# Designing a minibinder for YtxJ

The target is the bacillithiol system redox-active protein YtxJ from Flavobacteriia, possibly a single domain of it.

Target sequence: MGFLNTIFGKNQDKLANIPWKPLRNIHQLDTIINDSNVHTHLIFKHSTRCGISSSVLRRFEKEFDTSLPVQLYFLDLLSHREISNEIEQRFGVAHQSPQVLILKGGKVEAHASHYDILAMRFS

Starting binder: QLPSDAEFRRLYRAYARRRGLPETPRAAIAFVEAYIAVNPEVGRIDLETVRRLARRLGFSDRDIFQ

Co-folded model of the target and the binder:
């Protein structure tokens, strides 16, 4: 049984129904920060140009428990790199792709990048 | 046992062809992750292992993360 036969005998099209809210406007950060005093907010930074980002996003979507009371924001880094730069300036979290930030109480409570995103816990 | 670089690149090209993908850094990462999943003795799917195997295909960090 060769590598190619093993890989191409599997179904790879399993996208979950994650209720992503698009983060497309820099002023949404003010809303996110303020609302994080009431609900936990998660920002997922993604680049379709980055293969690690695509792989991590797919696995994150498969494993994330949508019953958790977390507001989920999706930042497209190809279209909105300026928002990622603003996040870096405001919170001191260096831009990386992919990257997740957890906001609570108006501040970044946790962040992770690359494959470390898949080890994060949300409780 | 890890394959030779030439053998590893041949597998990558066959993978990309069967996926209908050009030989880009994105396709290389997909291949490397799939390879590790089938051959767990090479390591875990983590940044160190993925970067190391992508470099064997001729892709630098600049090619992979930008």
């Amino acid at each position: 049984m060769g590598f190619l036969n093993t890989i191409f005998g599997k179904n790879q099209d399993k996208l979950a129904n994650i209720p992503w809210k698009p983060l497309r406007n820099i002023h949404q950060l003010d809303t996110i920060i303020n609302d994080s005093n009431v609900h936990t907010h998660l920002i997922f930074k993604h680049s379709t140009r980055c293969g690690i980002s695509s792989s991590v996003l797919r696995r994150f979507e498969k494993e994330f428990d949508t019953s958790l009371p977390v507001q989920l924001y999706f930042l497209d880094l190809l279209s909105h790199r300026e928002i990622s730069n603003e996040i870096e300036q405001r919170f001191g979290v260096a831009h990386q792709s992919p990257q997740v930030l957890i906001l609570k109480g108006g501040k970044v409570e946790a962040h992770a990048s690359h494959y470390d995103i898949l080890a994060m816990r949300f409780s | 046992q890890l394959p030779s670089d030439a053998e590893f690149r041949r597998l990558y090209r066959a993978y990309a062809r069967r996926r209908g993908l050009p030989e880009t850094p994105r396709a290389a990462i997909a291949f490397v992750e799939a390879y590790i999943a089938v051959n767990p003795e090479v390591g875990r799917i983590d940044l160190e292992t993925v970067r190391r195997l992508a470099r064997r295909l001729g892709f630098s960090d600049r090619d992979i993360f930008q």

All structures and binding effects here are model predictions, and experiments might show otherwise.

## Round 1: R26A/D46Y

With R26A/D46Y, the predicted interaction is undermined, so the starting binder remains the reference, the design each variant must beat. The swaps remove a positive charge from binder helix 2 and a negative one from a loop. Neither design docks reliably, so contacts cannot explain the loss.

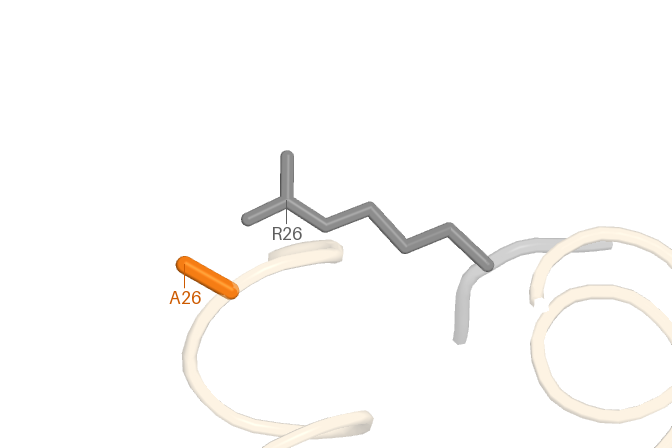
R26A, with the old binder laid onto the new pose and no target residue near enough to draw; close-ups show old side chains in gray, new ones in orange and target residues in blue. Dashes in these pictures mark polar contacts in a single prediction; the text counts only contacts that most of the models share.

## Round 2: L11V/E33K

As I read it, L11V/E33K is a loss for predicted binding. One swap shortens a hydrophobic side chain in helix 1, and the other reverses a charge in helix 2. The binder's placement stays uncertain, and so does the cause.

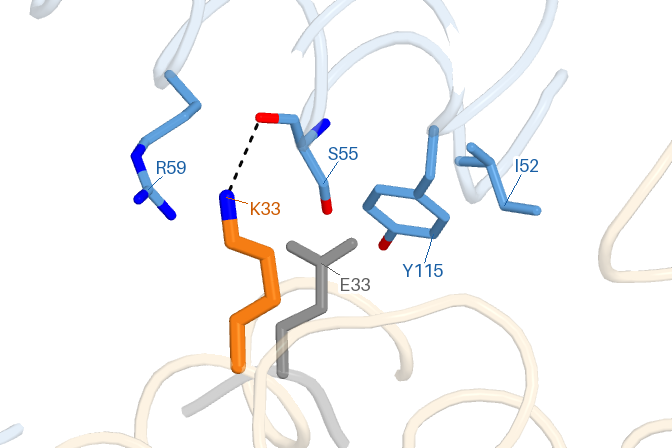
E33K with target I52, S55, R59 and Y115.

## Round 3: F31A/L47P

When F31A/L47P goes into the binder, predicted affinity falls. Removing a ring from helix 2 and putting proline into helix 3 could both disturb the fold, but there is no trustworthy complex to check this against.

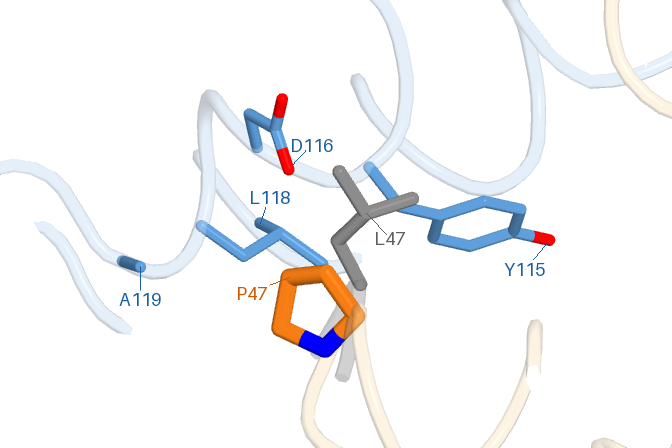
L47P, with the old binder laid onto the new pose, near target Y115, D116, L118 and A119.

## Round 4: Y15M/I45W

Y15M/I45W seems not to matter for predicted binding. Helix 1 loses an aromatic ring and a loop gains one, yet the binder still finds no definite site. The swaps are not kept.

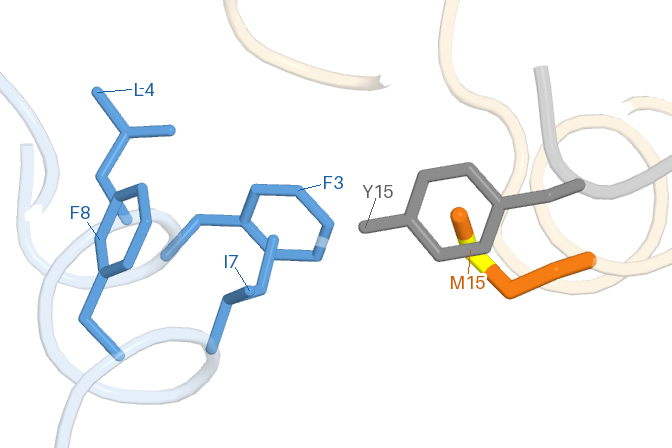
Y15M with target F3, L4, I7 and F8.

## Round 5: A14M/D46V

With A14M/D46V, the modelled interaction weakens. Both swaps add hydrophobic surface, in helix 1 and the loop, but docking remains too uncertain to explain the result. The starting binder is still the reference.

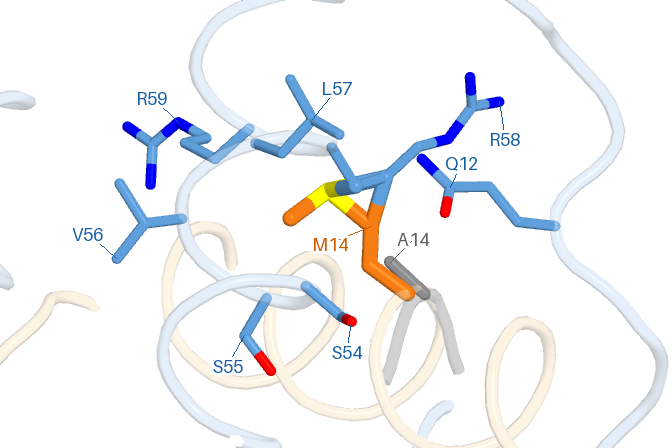
A14M, with the old binder laid onto the new pose, near target Q12 and S54 through R59.

## Round 6: R18A/L47N

I read R18A/L47N as a large gain for predicted binding, and it becomes the reference. The binder now has a well-defined position. In helix 3, its N47 lies against target Y115 and hydrogen-bonds to that residue's backbone and to target D116. A small amide can donate and accept hydrogen bonds where leucine's side chain can do neither, which probably suits this polar spot.

Binder A18, in helix 1, makes no lasting contact. N47 is the likelier cause, though losing the arginine could help indirectly.

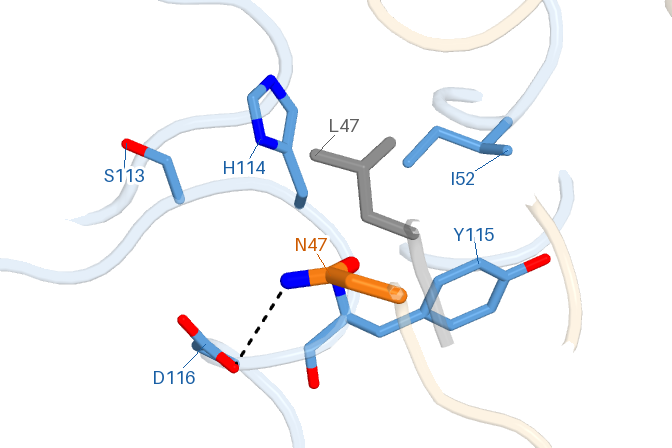
L47N with target I52 and S113 through D116.

## Round 7: F65K/Q66H

Put F65K/Q66H into the binder and predicted affinity falls sharply. In the reference, F65 of binder helix 4 rests against target I52 and H114, and its backbone hydrogen-bonds to H114. The binder's terminal Q66 only grazes target C50. The variant no longer docks reliably, plausibly because a flexible, charged lysine cannot replace the ring's nonpolar face, although H66 may contribute.

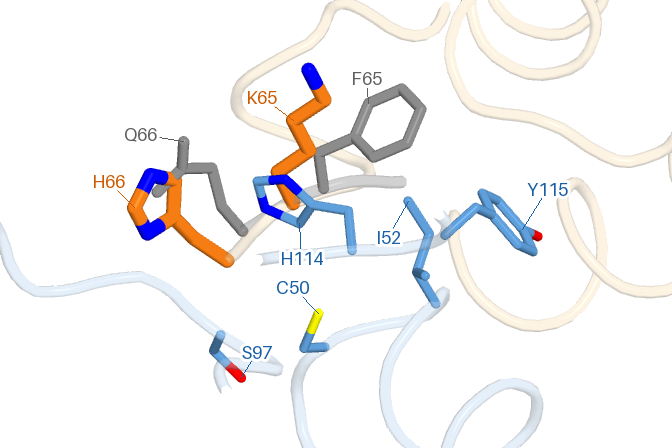
F65K/Q66H with target C50, I52, S97, H114 and Y115.

## Round 8: E33Y/F65Y

E33Y/F65Y seems to hurt predicted binding badly. Binder E33, in helix 2, forms a salt bridge with target R59, hydrogen-bonds to target S55 and Y115, and lies against Y115. Tyrosine gives up that charge, while at binder position 65 it adds a hydroxyl that may fit poorly beside target I52. Either change could explain why the defined binding mode disappears.

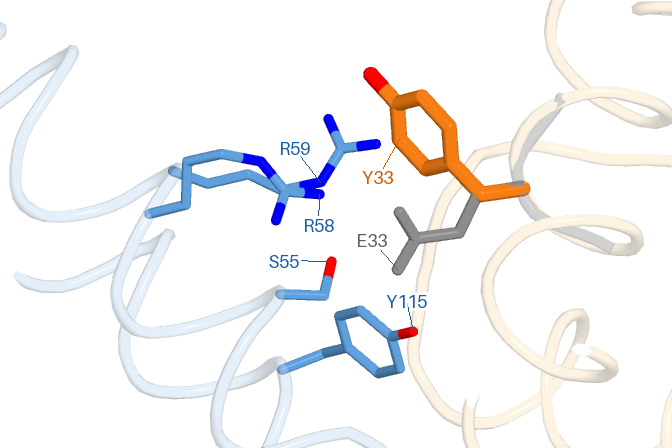
E33Y, with the variant laid onto the earlier design's pose, near target S55, R58, R59 and Y115.

## Round 9: I29L/I64F

With I29L/I64F, the predicted interaction is undermined. In helix 2, binder L29 keeps isoleucine's contacts with target G51 and I52 and also reaches Y115. In helix 4, F64 leans on target I52 but loses the backbone-to-backbone hydrogen bonds that I64 makes with G51 and I52.

The binder shifts. Its N47 gains a hydrogen bond to the backbone of target S113 and contact with D116, while its F65 loses the backbone bond to H114. The new contacts apparently do not repay the lost backbone bonds.

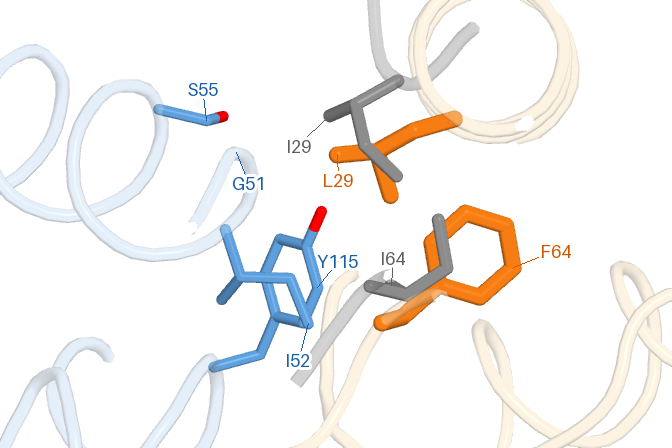
I29L/I64F with target G51, I52, S55 and Y115.

## Round 10: E33Q/N47Y

To my eye, E33Q/N47Y is a large loss for predicted binding, and the docking becomes unreliable. Glutamine keeps the shape of binder E33 but cannot form a salt bridge with target R59. Tyrosine is probably too bulky to reproduce binder N47's hydrogen bonds at target Y115 and D116. The two effects cannot be separated.

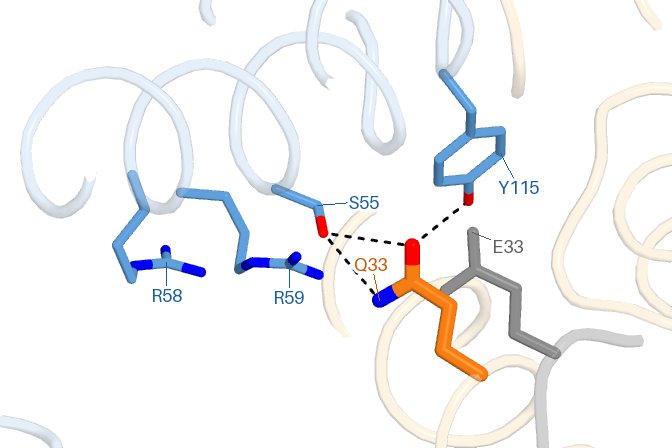
E33Q with target S55, R58, R59 and Y115.

## Round 11: N47D/I64P

When the binder takes N47D/I64P, predicted affinity drops steeply. Aspartate at binder position 47 cannot donate hydrogen bonds as asparagine does, and it brings a negative charge toward target D116. Proline at 64 removes the backbone NH where the binder pairs with target G51 and I52. Either could account for the loss of a settled position.

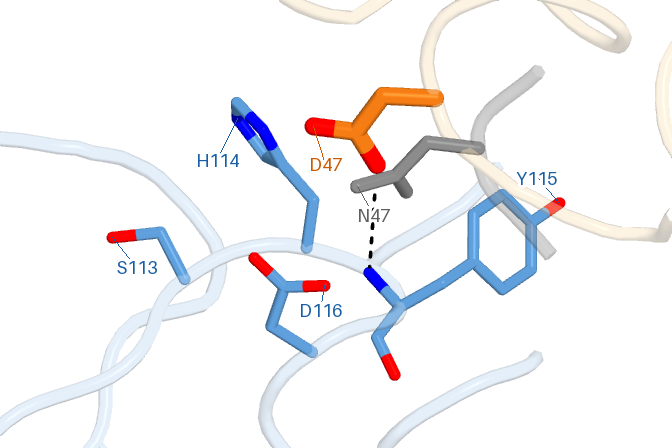
N47D with target S113, H114, Y115 and D116.

## Round 12: E33G/N47K

E33G/N47K appears to damage predicted binding severely, again leaving no dependable complex. Glycine removes the binder side chain that links target S55, R59 and Y115, and it may loosen helix 2. Lysine could in principle pair with target D116, but may be too long to stand in for binder N47. The round 6 design remains the reference.

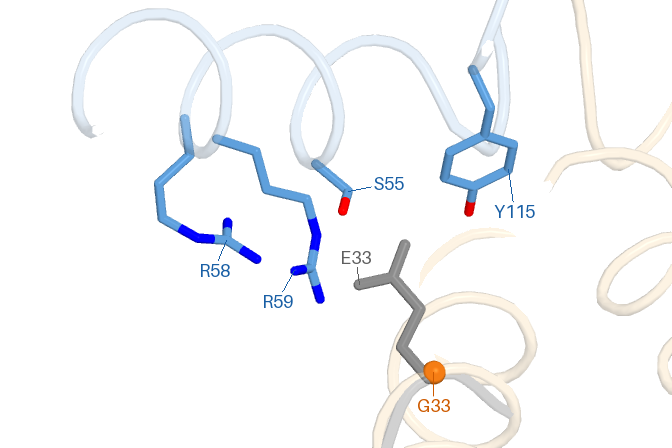
E33G, with the variant laid onto the earlier design's pose, near target S55, R58, R59 and Y115.

## Round 13: R26Q/A30L

With R26Q/A30L, the predicted interaction is reinforced, and this variant becomes the reference. Both swaps lie in binder helix 2. R26 only brushes target T48, G51 and S54, whereas Q26 hydrogen-bonds to the T48 backbone and sits against G51. The shorter, neutral amide seems a better match for this loop.

Binder position 30 has no persistent target contact before or after. Leucine might firm up the fold, so Q26 cannot take sole credit.

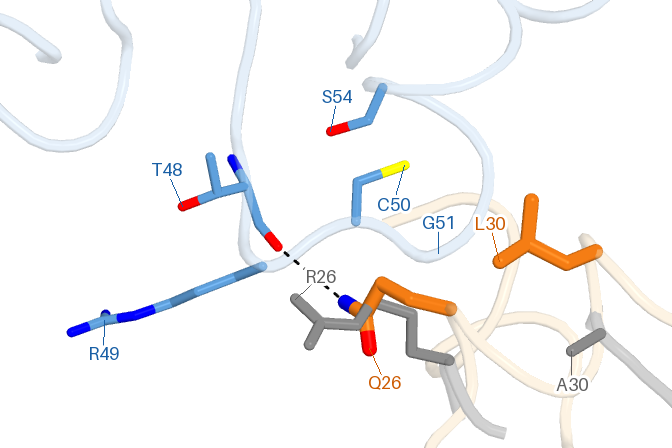
R26Q/A30L with target T48, R49, C50, G51 and S54.

## Round 14: D46E/I64N

I see D46E/I64N as a loss for predicted binding. Binder loop residue 46 skims target Y115 as either acid. Binder N64 keeps the backbone bonds to target G51 and I52 and adds contact with G51, while binder F65 now also meets Y115. These contacts do not explain the decline, and they suggest that preserving the backbone pairing is not enough.

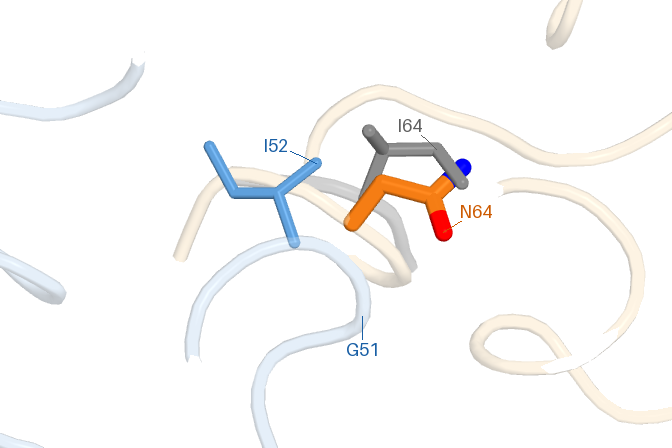
I64N with target G51 and I52.

## Round 15: R19N/Q66V

Once R19N/Q66V is in the binder, predicted affinity falls a long way. Position 19, in binder helix 1, has no consistent target contact in either form. Binder V66 presses against target C50, where glutamine only grazes C50 and S97.

Elsewhere, binder Q26 loses its hydrogen bond to the target T48 backbone, I29 loses contact with target G51, and D63 loses its backbone pairing with G51. The closer terminal contact may come at the expense of the wider grip on this loop, though R19N could also be responsible.

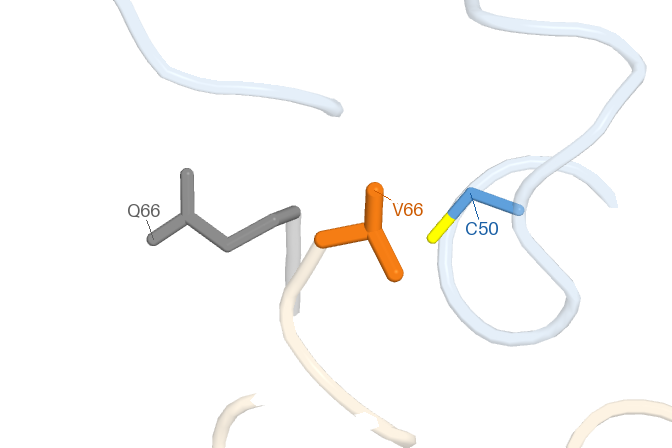
Q66V with target C50.

## Round 16: P25I/Y35F

P25I/Y35F seems to help predicted binding, and both helix 2 swaps are kept. Binder P25 hardly reaches target G51, while I25 settles against it and binder Q26 gives up its own contact there. Glycine leaves the target backbone exposed, and a larger nonpolar side chain may cover it better. Binder residue 35 has no sustained target contact before or after, so any benefit from dropping its hydroxyl is probably indirect.

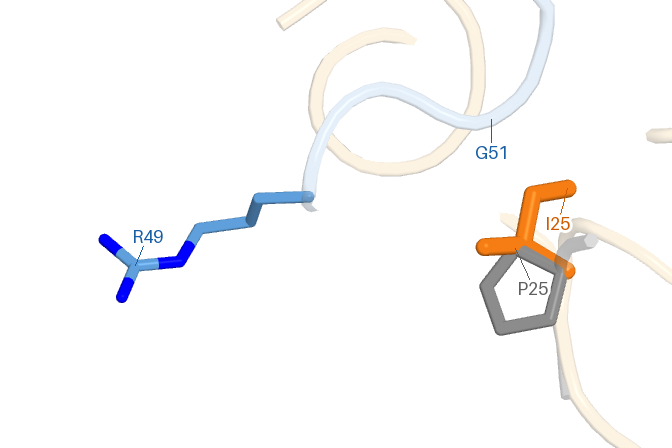
P25I with target R49 and G51.

## What the predictions favor

The best design overall comes from round 16 and carries R18A/P25I/R26Q/A30L/Y35F/L47N. Its predicted binding is far better than the starting binder's, and its interface is modelled with confidence.

Final binder: QLPSDAEFRRLYRAYARARGLPETIQAAILFVEAFIAVNPEVGRIDNETVRRLARRLGFSDRDIFQ

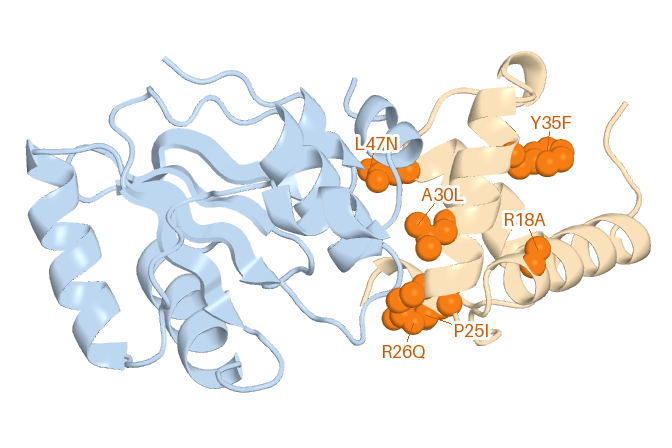
The final complex, with the target in pale blue, the binder in pale orange and side chains that differ from the start as orange spheres.

Around the target's T48 to I52 stretch, the predictions favor nonpolar cover combined with hydrogen bonds to the backbone. Binder I25 and I29 cover G51, with I29 also meeting I52, and the amide of binder Q26 bonds to the T48 backbone. Binder D63 and I64 pair backbone to backbone with G51, and I64 also with I52. Binder F65 lays a nonpolar ring against I52 and H114.

Around target Y115, they favor an acid at binder position 33 to engage R59, S55 and Y115, and a small neutral amide at 47 for the Y115 backbone and D116. Binder I45 and V50 add hydrophobic contact with Y115.

They disfavor replacing binder E33, N47, I64 or F65: every variant that does so is predicted to bind worse, even with conservative substitutions. All swaps come in pairs, so these preferences are inferences. Also avoid adding contacts at the cost of backbone hydrogen bonds around the target's G51 loop.